Researcher: The target is a VOC family protein from Bacteroidota: MAKTSYIPEGYNAVIPALAFKGADAAIKWYKNVFDAKEKMRFDNPDKTVAHAELTIGDDVIMLSEENPEFNKSPKTLKGNSVTLCMYVPDVDATIKKALDNNAKLIKPAEDQFYGDRSGRIEDPFGYLWIISTHVRDVSEEEMKKAMEEMAHEHA

The starting minibinder is: MDYERMFKALSRIEQGVLNFLKNLLKVVRENPEEREEYAEQIREAIREARKNKVIGGDPKIKKVLEEMEEWLRQ

Computed backbone of the complex, before any changes:
């Protein structure tokens, strides 16, 4: 018999589990803006989300309605210490769509010396995202040279 | 309702099964006119929770299951 993988098929080794004030709306937002696909969803009898899983690309995130006794949303905490980084095919289009759907712009998309075009947003639920498109492979040699040029410009 | 699949998923989050069961009990108490429909859901939830000794052995879950049985007897 084949050995069982220590990771179930279709899951990642690290899975964000996000609590929301309004998880139903969050699922709709991530499906619309991040092109997330619903992997599963179970609702509580009161129609709030008990547990849901979405995929963004090949990766799973977990979502639930907050229960303030043990998990609190960023809205309830009035803060968030985690930033989620994700790659998308077109960071400019994704950020525009996020802003058209009530996200806040934290940092506009810019080309970085390490080959990514990256920007930063806060979604309507208080989660922080670095959104990037990899636009060029940068060798260690090119990266070292670019960093040296940046240091020279400041000198 | 597929409680087996649901409880497997809910076990991945802290107190997920407990919170679901508490929500179910709250809703059934608040909607007595729908008692016959909810009674079967309660029986299924109890059966599934008790199949798994980790779930059914949790003292907090045991207490909620006992309250559900009391509700069934009313």
């Amino acid at each position: 018999m084949a050995k069982t993988s220590y990771i179930p098929e279709g899951y990642n080794a690290v899975i964000p589990a996000l609590a929301f004030k309004g998880a139903d709306a969050a699922i709709k937002w991530y499906k619309n803006v991040f092109d997330a696909k619903e992997k599963m969803r179970f609702d509580n009898p009161d129609k709030t989300v008990a547990h849901a899983e979405l995929t963004i690309g090949d990766d799973v995130i977990m979502l639930s309605e907050e229960n303030p006794e043990f998990n609190k949303s960023p809205k309830t905490l009035k803060g968030n210490s985690v930033t989620l980084c994700m790659y998308v095919p077109d960071v400019d289009a994704t950020i525009k769509k996020a802003l058209d759907n009530n996200a806040k712009l934290i940092k506009p998309a810019e080309d970085q010396f390490y080959g990514d075009r990256s920007g930063r947003i806060e979604d309507p639920f208080g989660y922080l995202w670095i959104i990037s498109t990899h636009v060029r492979d940068v060798s260690e040699e090119e990266m070292k040279k670019a960093m040296e040029e940046m240091a020279h410009e400041h000198a | 309702m597929d409680y087996e699949r649901m409880f497997k998923a809910l076990s991945r989050i802290e107190q997920g099964v407990l919170n679901f069961l508490k929500n179910l009990l709250k809703v059934v108490r608040e909607n007595p006119e729908e008692r016959e429909e909810y009674a079967e859901q309660i029986r299924e939830a109890i059966r599934e929770a008790r199949k798994n000794k980790v779930i059914g052995g949790d003292p907090k879950i045991k207490k909620v299951l006992e309250e559900m049985e009391e509700w069934l007897r009313q």

Modeller: Every structure and binding outcome here comes from computation rather than experiment.

Researcher: Is binding impaired by A9G with R12Q in the binder?

Modeller: Yes, severely, in the prediction. Both sit in the first helix, where A9 rests on target F42, and R12 hydrogen-bonds to target Y11 and forms a salt bridge with target E53. The variant has no reliable placement. Glutamine lacks the charge and glycine can loosen a helix, so either may be responsible. The starting design remains the reference, our best so far.

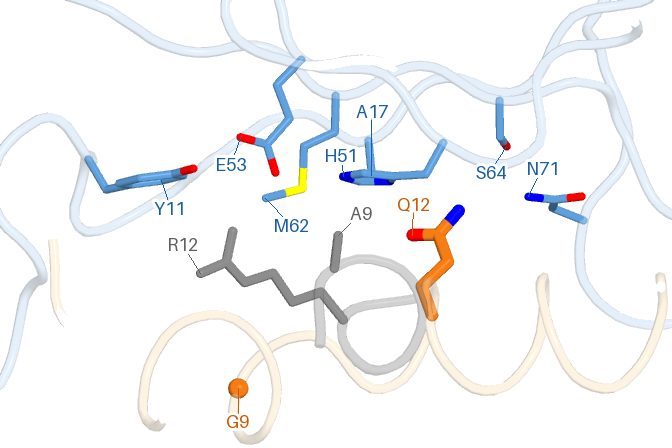
R12Q and A9G near target Y11, H51 and E53, with old side chains gray, new ones orange and target residues blue. Dashes in these pictures mark polar contacts in a single prediction; some don't hold up in repeat predictions, and the text doesn't count them.

Researcher: In which direction do E14D and F20Y push binding?

Modeller: Steeply downward, as modelled. Loop residue E14 lies against target F70, and F20, in the second helix, against target N44 and P45. One substitution shortens an acid and the other adds a hydroxyl. The contacts don't explain why such modest changes leave the pose uncertain. Neither is kept.

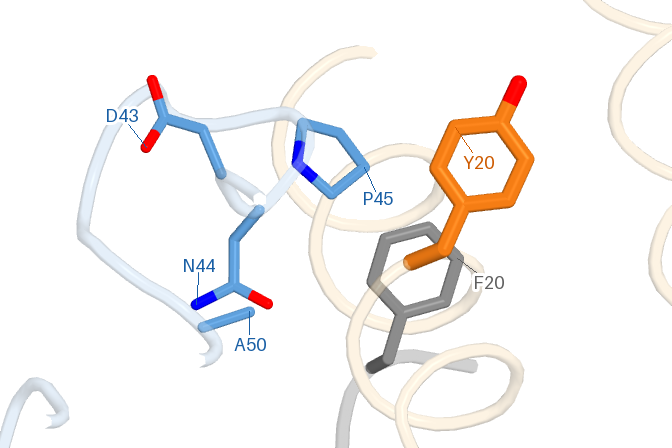
F20Y laid onto the earlier pose, near target N44 and P45.

Researcher: Should the A9E, L10E variant be considered a downgrade from the reference?

Modeller: Yes, a large predicted downgrade. A9 and L10 cover F42 and A50 on the target's strands. Two charged side chains probably suit that nonpolar patch poorly, and no convincing complex emerges.

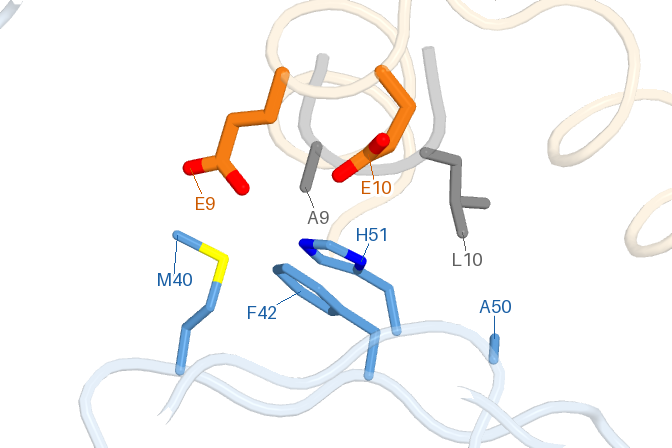
A9E and L10E laid onto the earlier pose, near target F42 and A50.

Researcher: How do F20Y and A45V affect recognition of the target?

Modeller: Predicted recognition improves, and this becomes the reference. Y20 keeps the ring packing on target N44 and P45. Binder position 45, in the third helix, has no lasting target contact before or after, and E14 loses touch with target F70. The gain isn't evident from these contacts, but tyrosine can clearly fit at position 20.

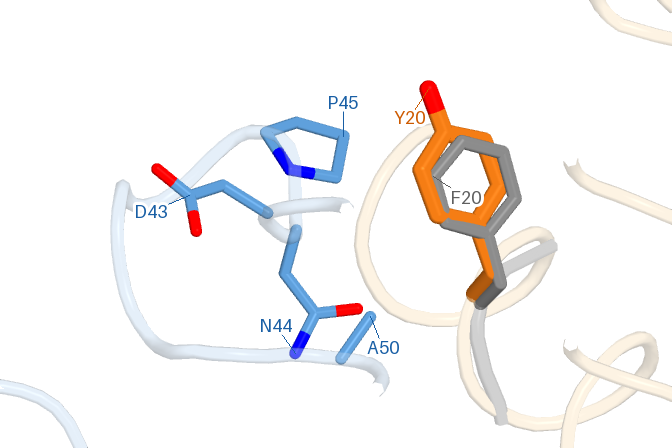
F20Y beside target N44 and P45.

Researcher: Does the L10A, L24I variant gain or lose affinity?

Modeller: It loses a great deal of computed affinity. In the reference, L10 meets target A50 and H51, and L24, in the second helix, meets target P45. Alanine removes nonpolar bulk and isoleucine branches closer to the backbone. Either could spoil the fit, and the binder's position becomes doubtful.

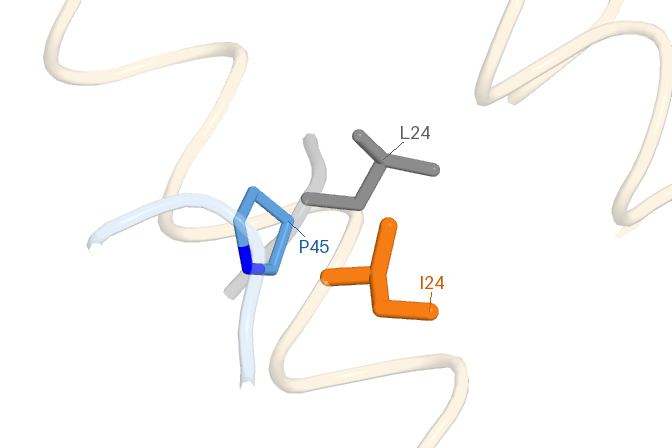
L24I beside target P45.

Researcher: Do A9H and N23S impair binding?

Modeller: Yes, it is predicted to be impaired, with no dependable pose. N23, in the second helix, nestles against the target's N44, P45 and D46 loop, hydrogen-bonding to both the backbone and side chain of D46. Serine may be too short to do that, while histidine may crowd target F42 where alanine fits.

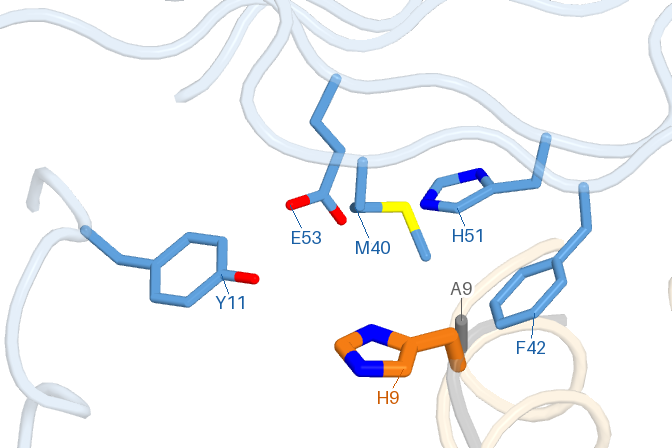
A9H near target F42 and H51.

Researcher: Which way do D2E, M6L and N23L push binding?

Modeller: Downward, by the prediction, and the docking is unresolved. D2, near the binder's start, has no regular target partner, whereas M6 in the first helix leans on target F42. Leucine at 23 cannot make the amide's hydrogen bonds to target D46, a plausible cost, though reshaping position 6 could also matter.

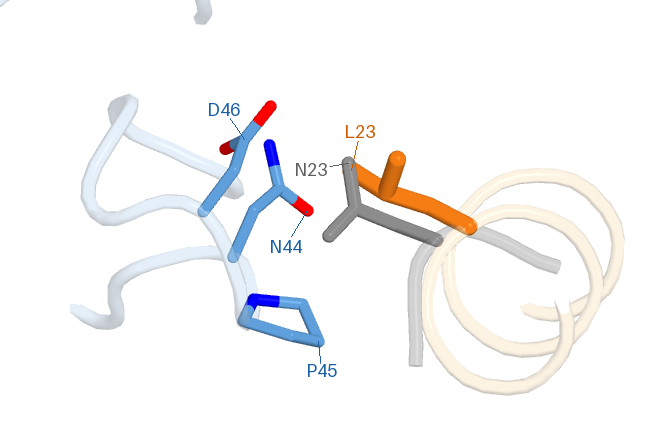
N23L against target N44, P45 and D46.

Researcher: Is Q15L with V27Y a downgrade?

Modeller: Yes, a major one in the model. Loop residue Q15 touches target F70, and V27, in the second helix, sits against target P45 and D46. Tyrosine may be too bulky for valine's place, but without a trustworthy pose I can't separate that from the loop change.

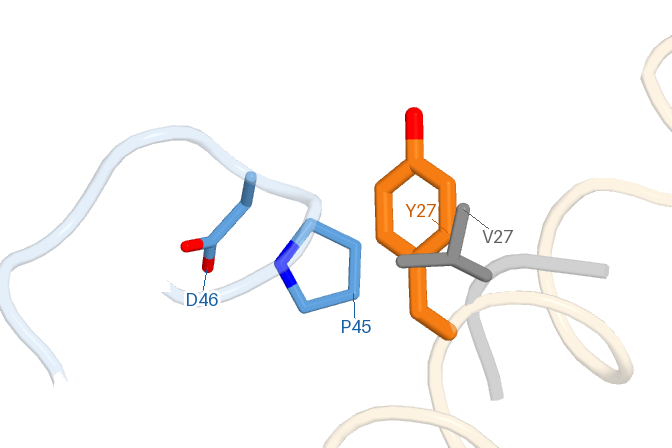
V27Y near target P45 and D46.

Researcher: What do N23R, L24E and V27R do to recognition?

Modeller: Modelled recognition suffers badly. All three original residues pack around target P45, and N23 also hydrogen-bonds to target D46. Arginines might seem natural partners for that acid, yet no clear binding arrangement appears. Long, charged side chains probably replace the compact fit poorly.

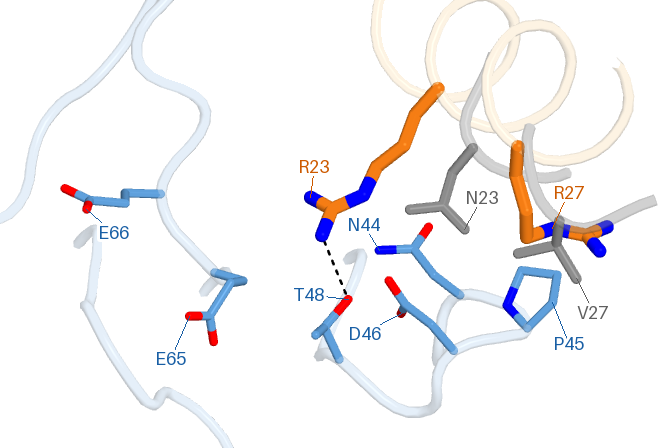
N23R and V27R near target N44, P45 and D46.

Researcher: Does the variant with R12K and K60R gain or lose affinity?

Modeller: It gains predicted affinity and becomes the reference. K12 preserves the hydrogen bond to target Y11 and the salt bridge with target E53, though it drops arginine's packing on target Y11 and M62. E14 regains target F70. Position 60, in the fifth helix, makes no persistent target contact either way. Lysine evidently supplies the charge, but neither substitution can claim the gain alone.

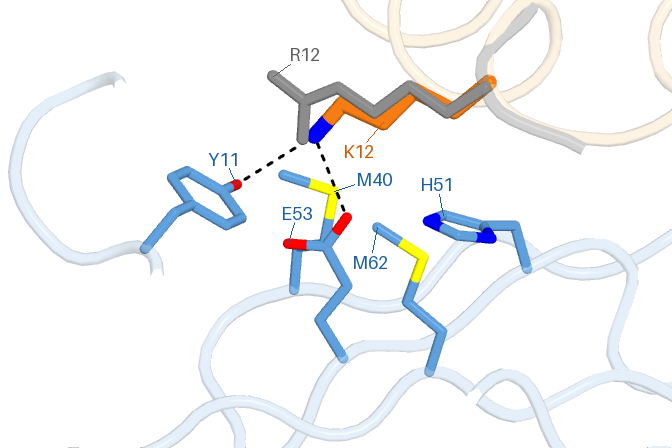
R12K near target Y11, E53 and M62.

Researcher: Is binding impaired by R5L and Q15G?

Modeller: Yes, heavily, according to the prediction. R5 in the first helix lies on target F42, and Q15 on target F70. Leucine lacks arginine's reach and glycine removes the side chain altogether. Either could explain why the model cannot settle on a pose.

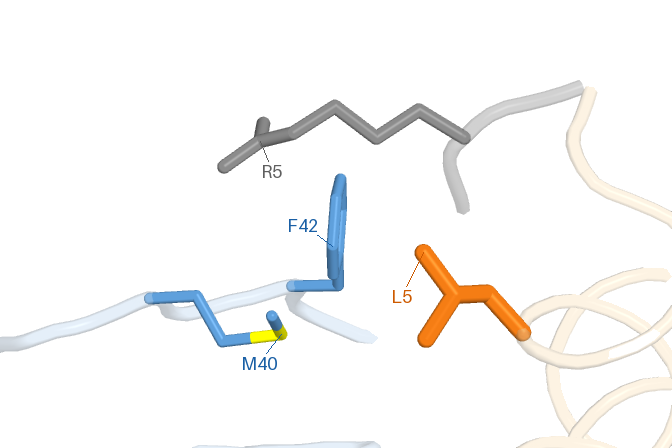
R5L laid onto the earlier pose, near target M40 and F42.

Researcher: Where do A9Q and L24D send binding?

Modeller: Far downward in the computation, with no credible placement. Glutamine puts a larger, polar group where A9 meets target F42, and aspartate puts a charge where L24 covers target P45. Both probably suit those nonpolar contacts poorly.

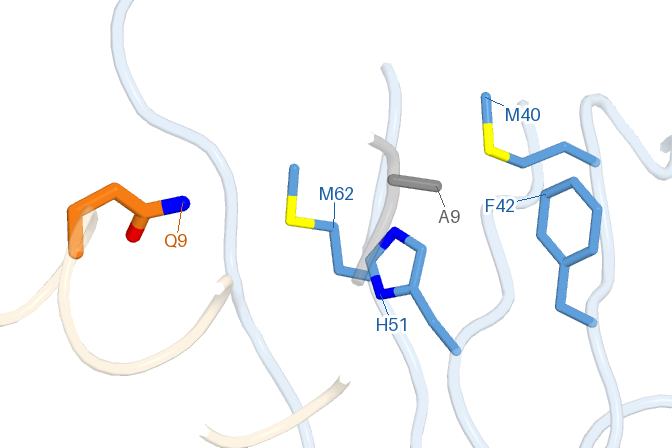
A9Q laid onto the earlier pose, near target F42 and H51.

Researcher: Should we count E4D, I13S and E14D together as a downgrade?

Modeller: No, a predicted upgrade, and the new reference. In the loop, S13 trades isoleucine's packing on target H51 for a hydrogen bond, while the shorter D14 only grazes target F70. K12 gains packing on target H51, and N19 on target N67. Position 4, in the first helix, stays without a stable target contact. The smaller loop residues may let their neighbours settle closer. The reference now holds both substitutions from the second step, so their effect seems to depend on context.

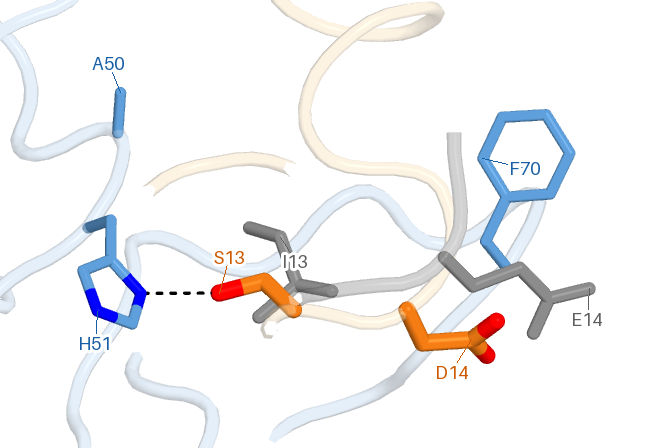
I13S and E14D near target H51 and F70.

Researcher: How do M1I and L10F affect recognition?

Modeller: Recognition is expected to suffer greatly. M1, at the binder's tip, touches target F42 in the reference, and L10 touches target A50. The variant's pose is unreliable. Phenylalanine may be too large here, as alanine may have been too small, although neither was tried alone.

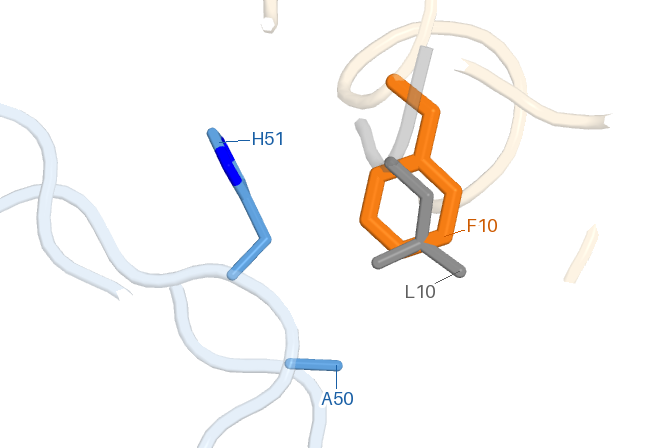
L10F near target A50 and H51.

Researcher: Do D4E and K12R bring a gain or a loss of affinity?

Modeller: Neither; computed affinity is about conserved, so the reference stands. Position 4 still has no steady partner. R12 retains the bonds to target Y11 and E53 but loses the packing on target H51. S13 switches from hydrogen bonding to packing on that histidine, and D14 touches and hydrogen-bonds to target N71. Either positive residue seems workable at 12.

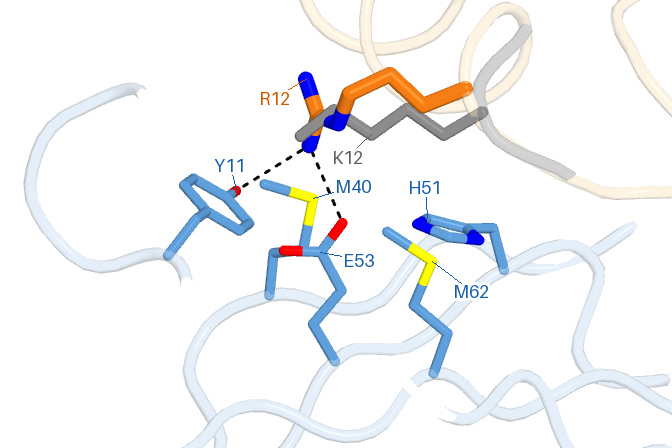
K12R near target Y11, H51 and E53.

Researcher: Is binding impaired by Q15G with K22R?

Modeller: Not at all; predicted binding is enhanced, and both substitutions join the reference. In the second helix, K22 hardly reaches target E69, whereas the longer R22 forms a salt bridge, a plausible source of the gain. G15 mostly lets go of target F70, D14 packs there instead, and S13 loses its hydrogen bond to target H51. Since glycine is tolerated here, R5L becomes the likelier culprit in their earlier pairing, though the background has changed.

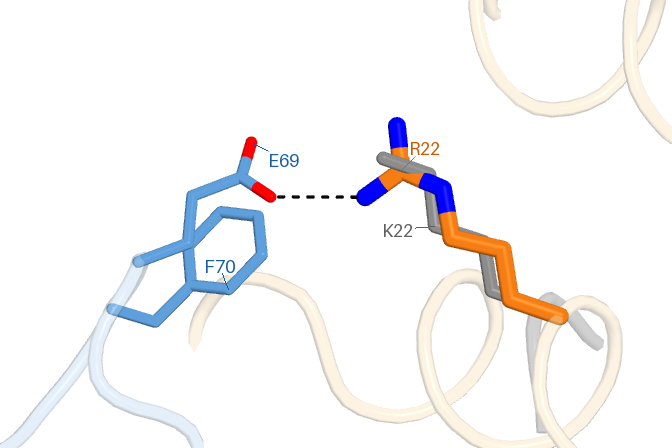
K22R near target E69 and F70.

Researcher: In which direction do R5G and N23E push binding?

Modeller: Downward, as predicted. G5 gives up nearly all of arginine's contact with target F42. E23 still touches target P45, but loses the hydrogen bonds and brings a negative charge close to target D46, which probably repels it. N19 also loses target F70, and V27 loses target D46. The reference is unchanged.

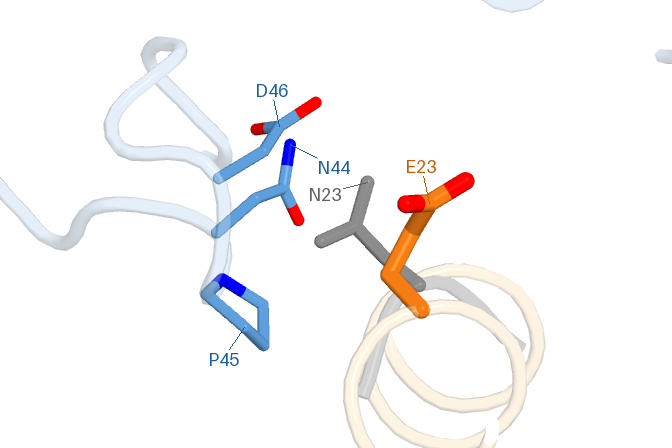
N23E near target N44, P45 and D46.

Researcher: Which design comes out best overall?

Modeller: The one carrying E4D, R12K, I13S, E14D, Q15G, F20Y, K22R, A45V and K60R. It is predicted to bind far better than the start, with a confidently modelled interface.

Its sequence is: MDYDRMFKALSKSDGGVLNYLRNLLKVVRENPEEREEYAEQIREVIREARKNKVIGGDPRIKKVLEEMEEWLRQ

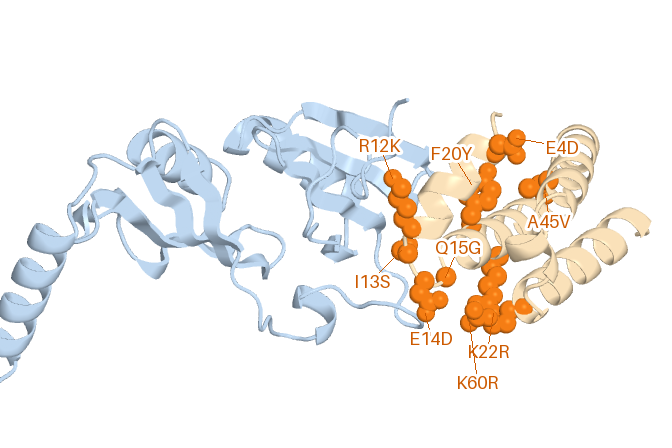
The final complex, with the target pale blue, the binder pale orange and side chains that differ from the start as orange spheres.

Researcher: What does this target want from a binder?

Modeller: With the caution that substitutions always came in groups, the predictions favor a first helix that covers target F42 and A50 with R5, M6, a small alanine at 9 and leucine at 10. Position 12 should be lysine or arginine, to reach target Y11 and E53.

On the second helix, they favor an aromatic ring at 20 and nonpolar L24 and V27 around target P45, with asparagine at 23 hydrogen-bonding to target D46. Arginine at 22 pairs with target E69, N19 hydrogen-bonds to target N67, and D14, L18 and N19 pack against target F70. The loop between these helices accepts small residues.

The predictions argue against charges on the nonpolar contacts at 9, 10, 24 and 27, extra bulk at 9, 10 or 27, and shortening R5. They also disfavor replacing N23, including with an acid facing target D46.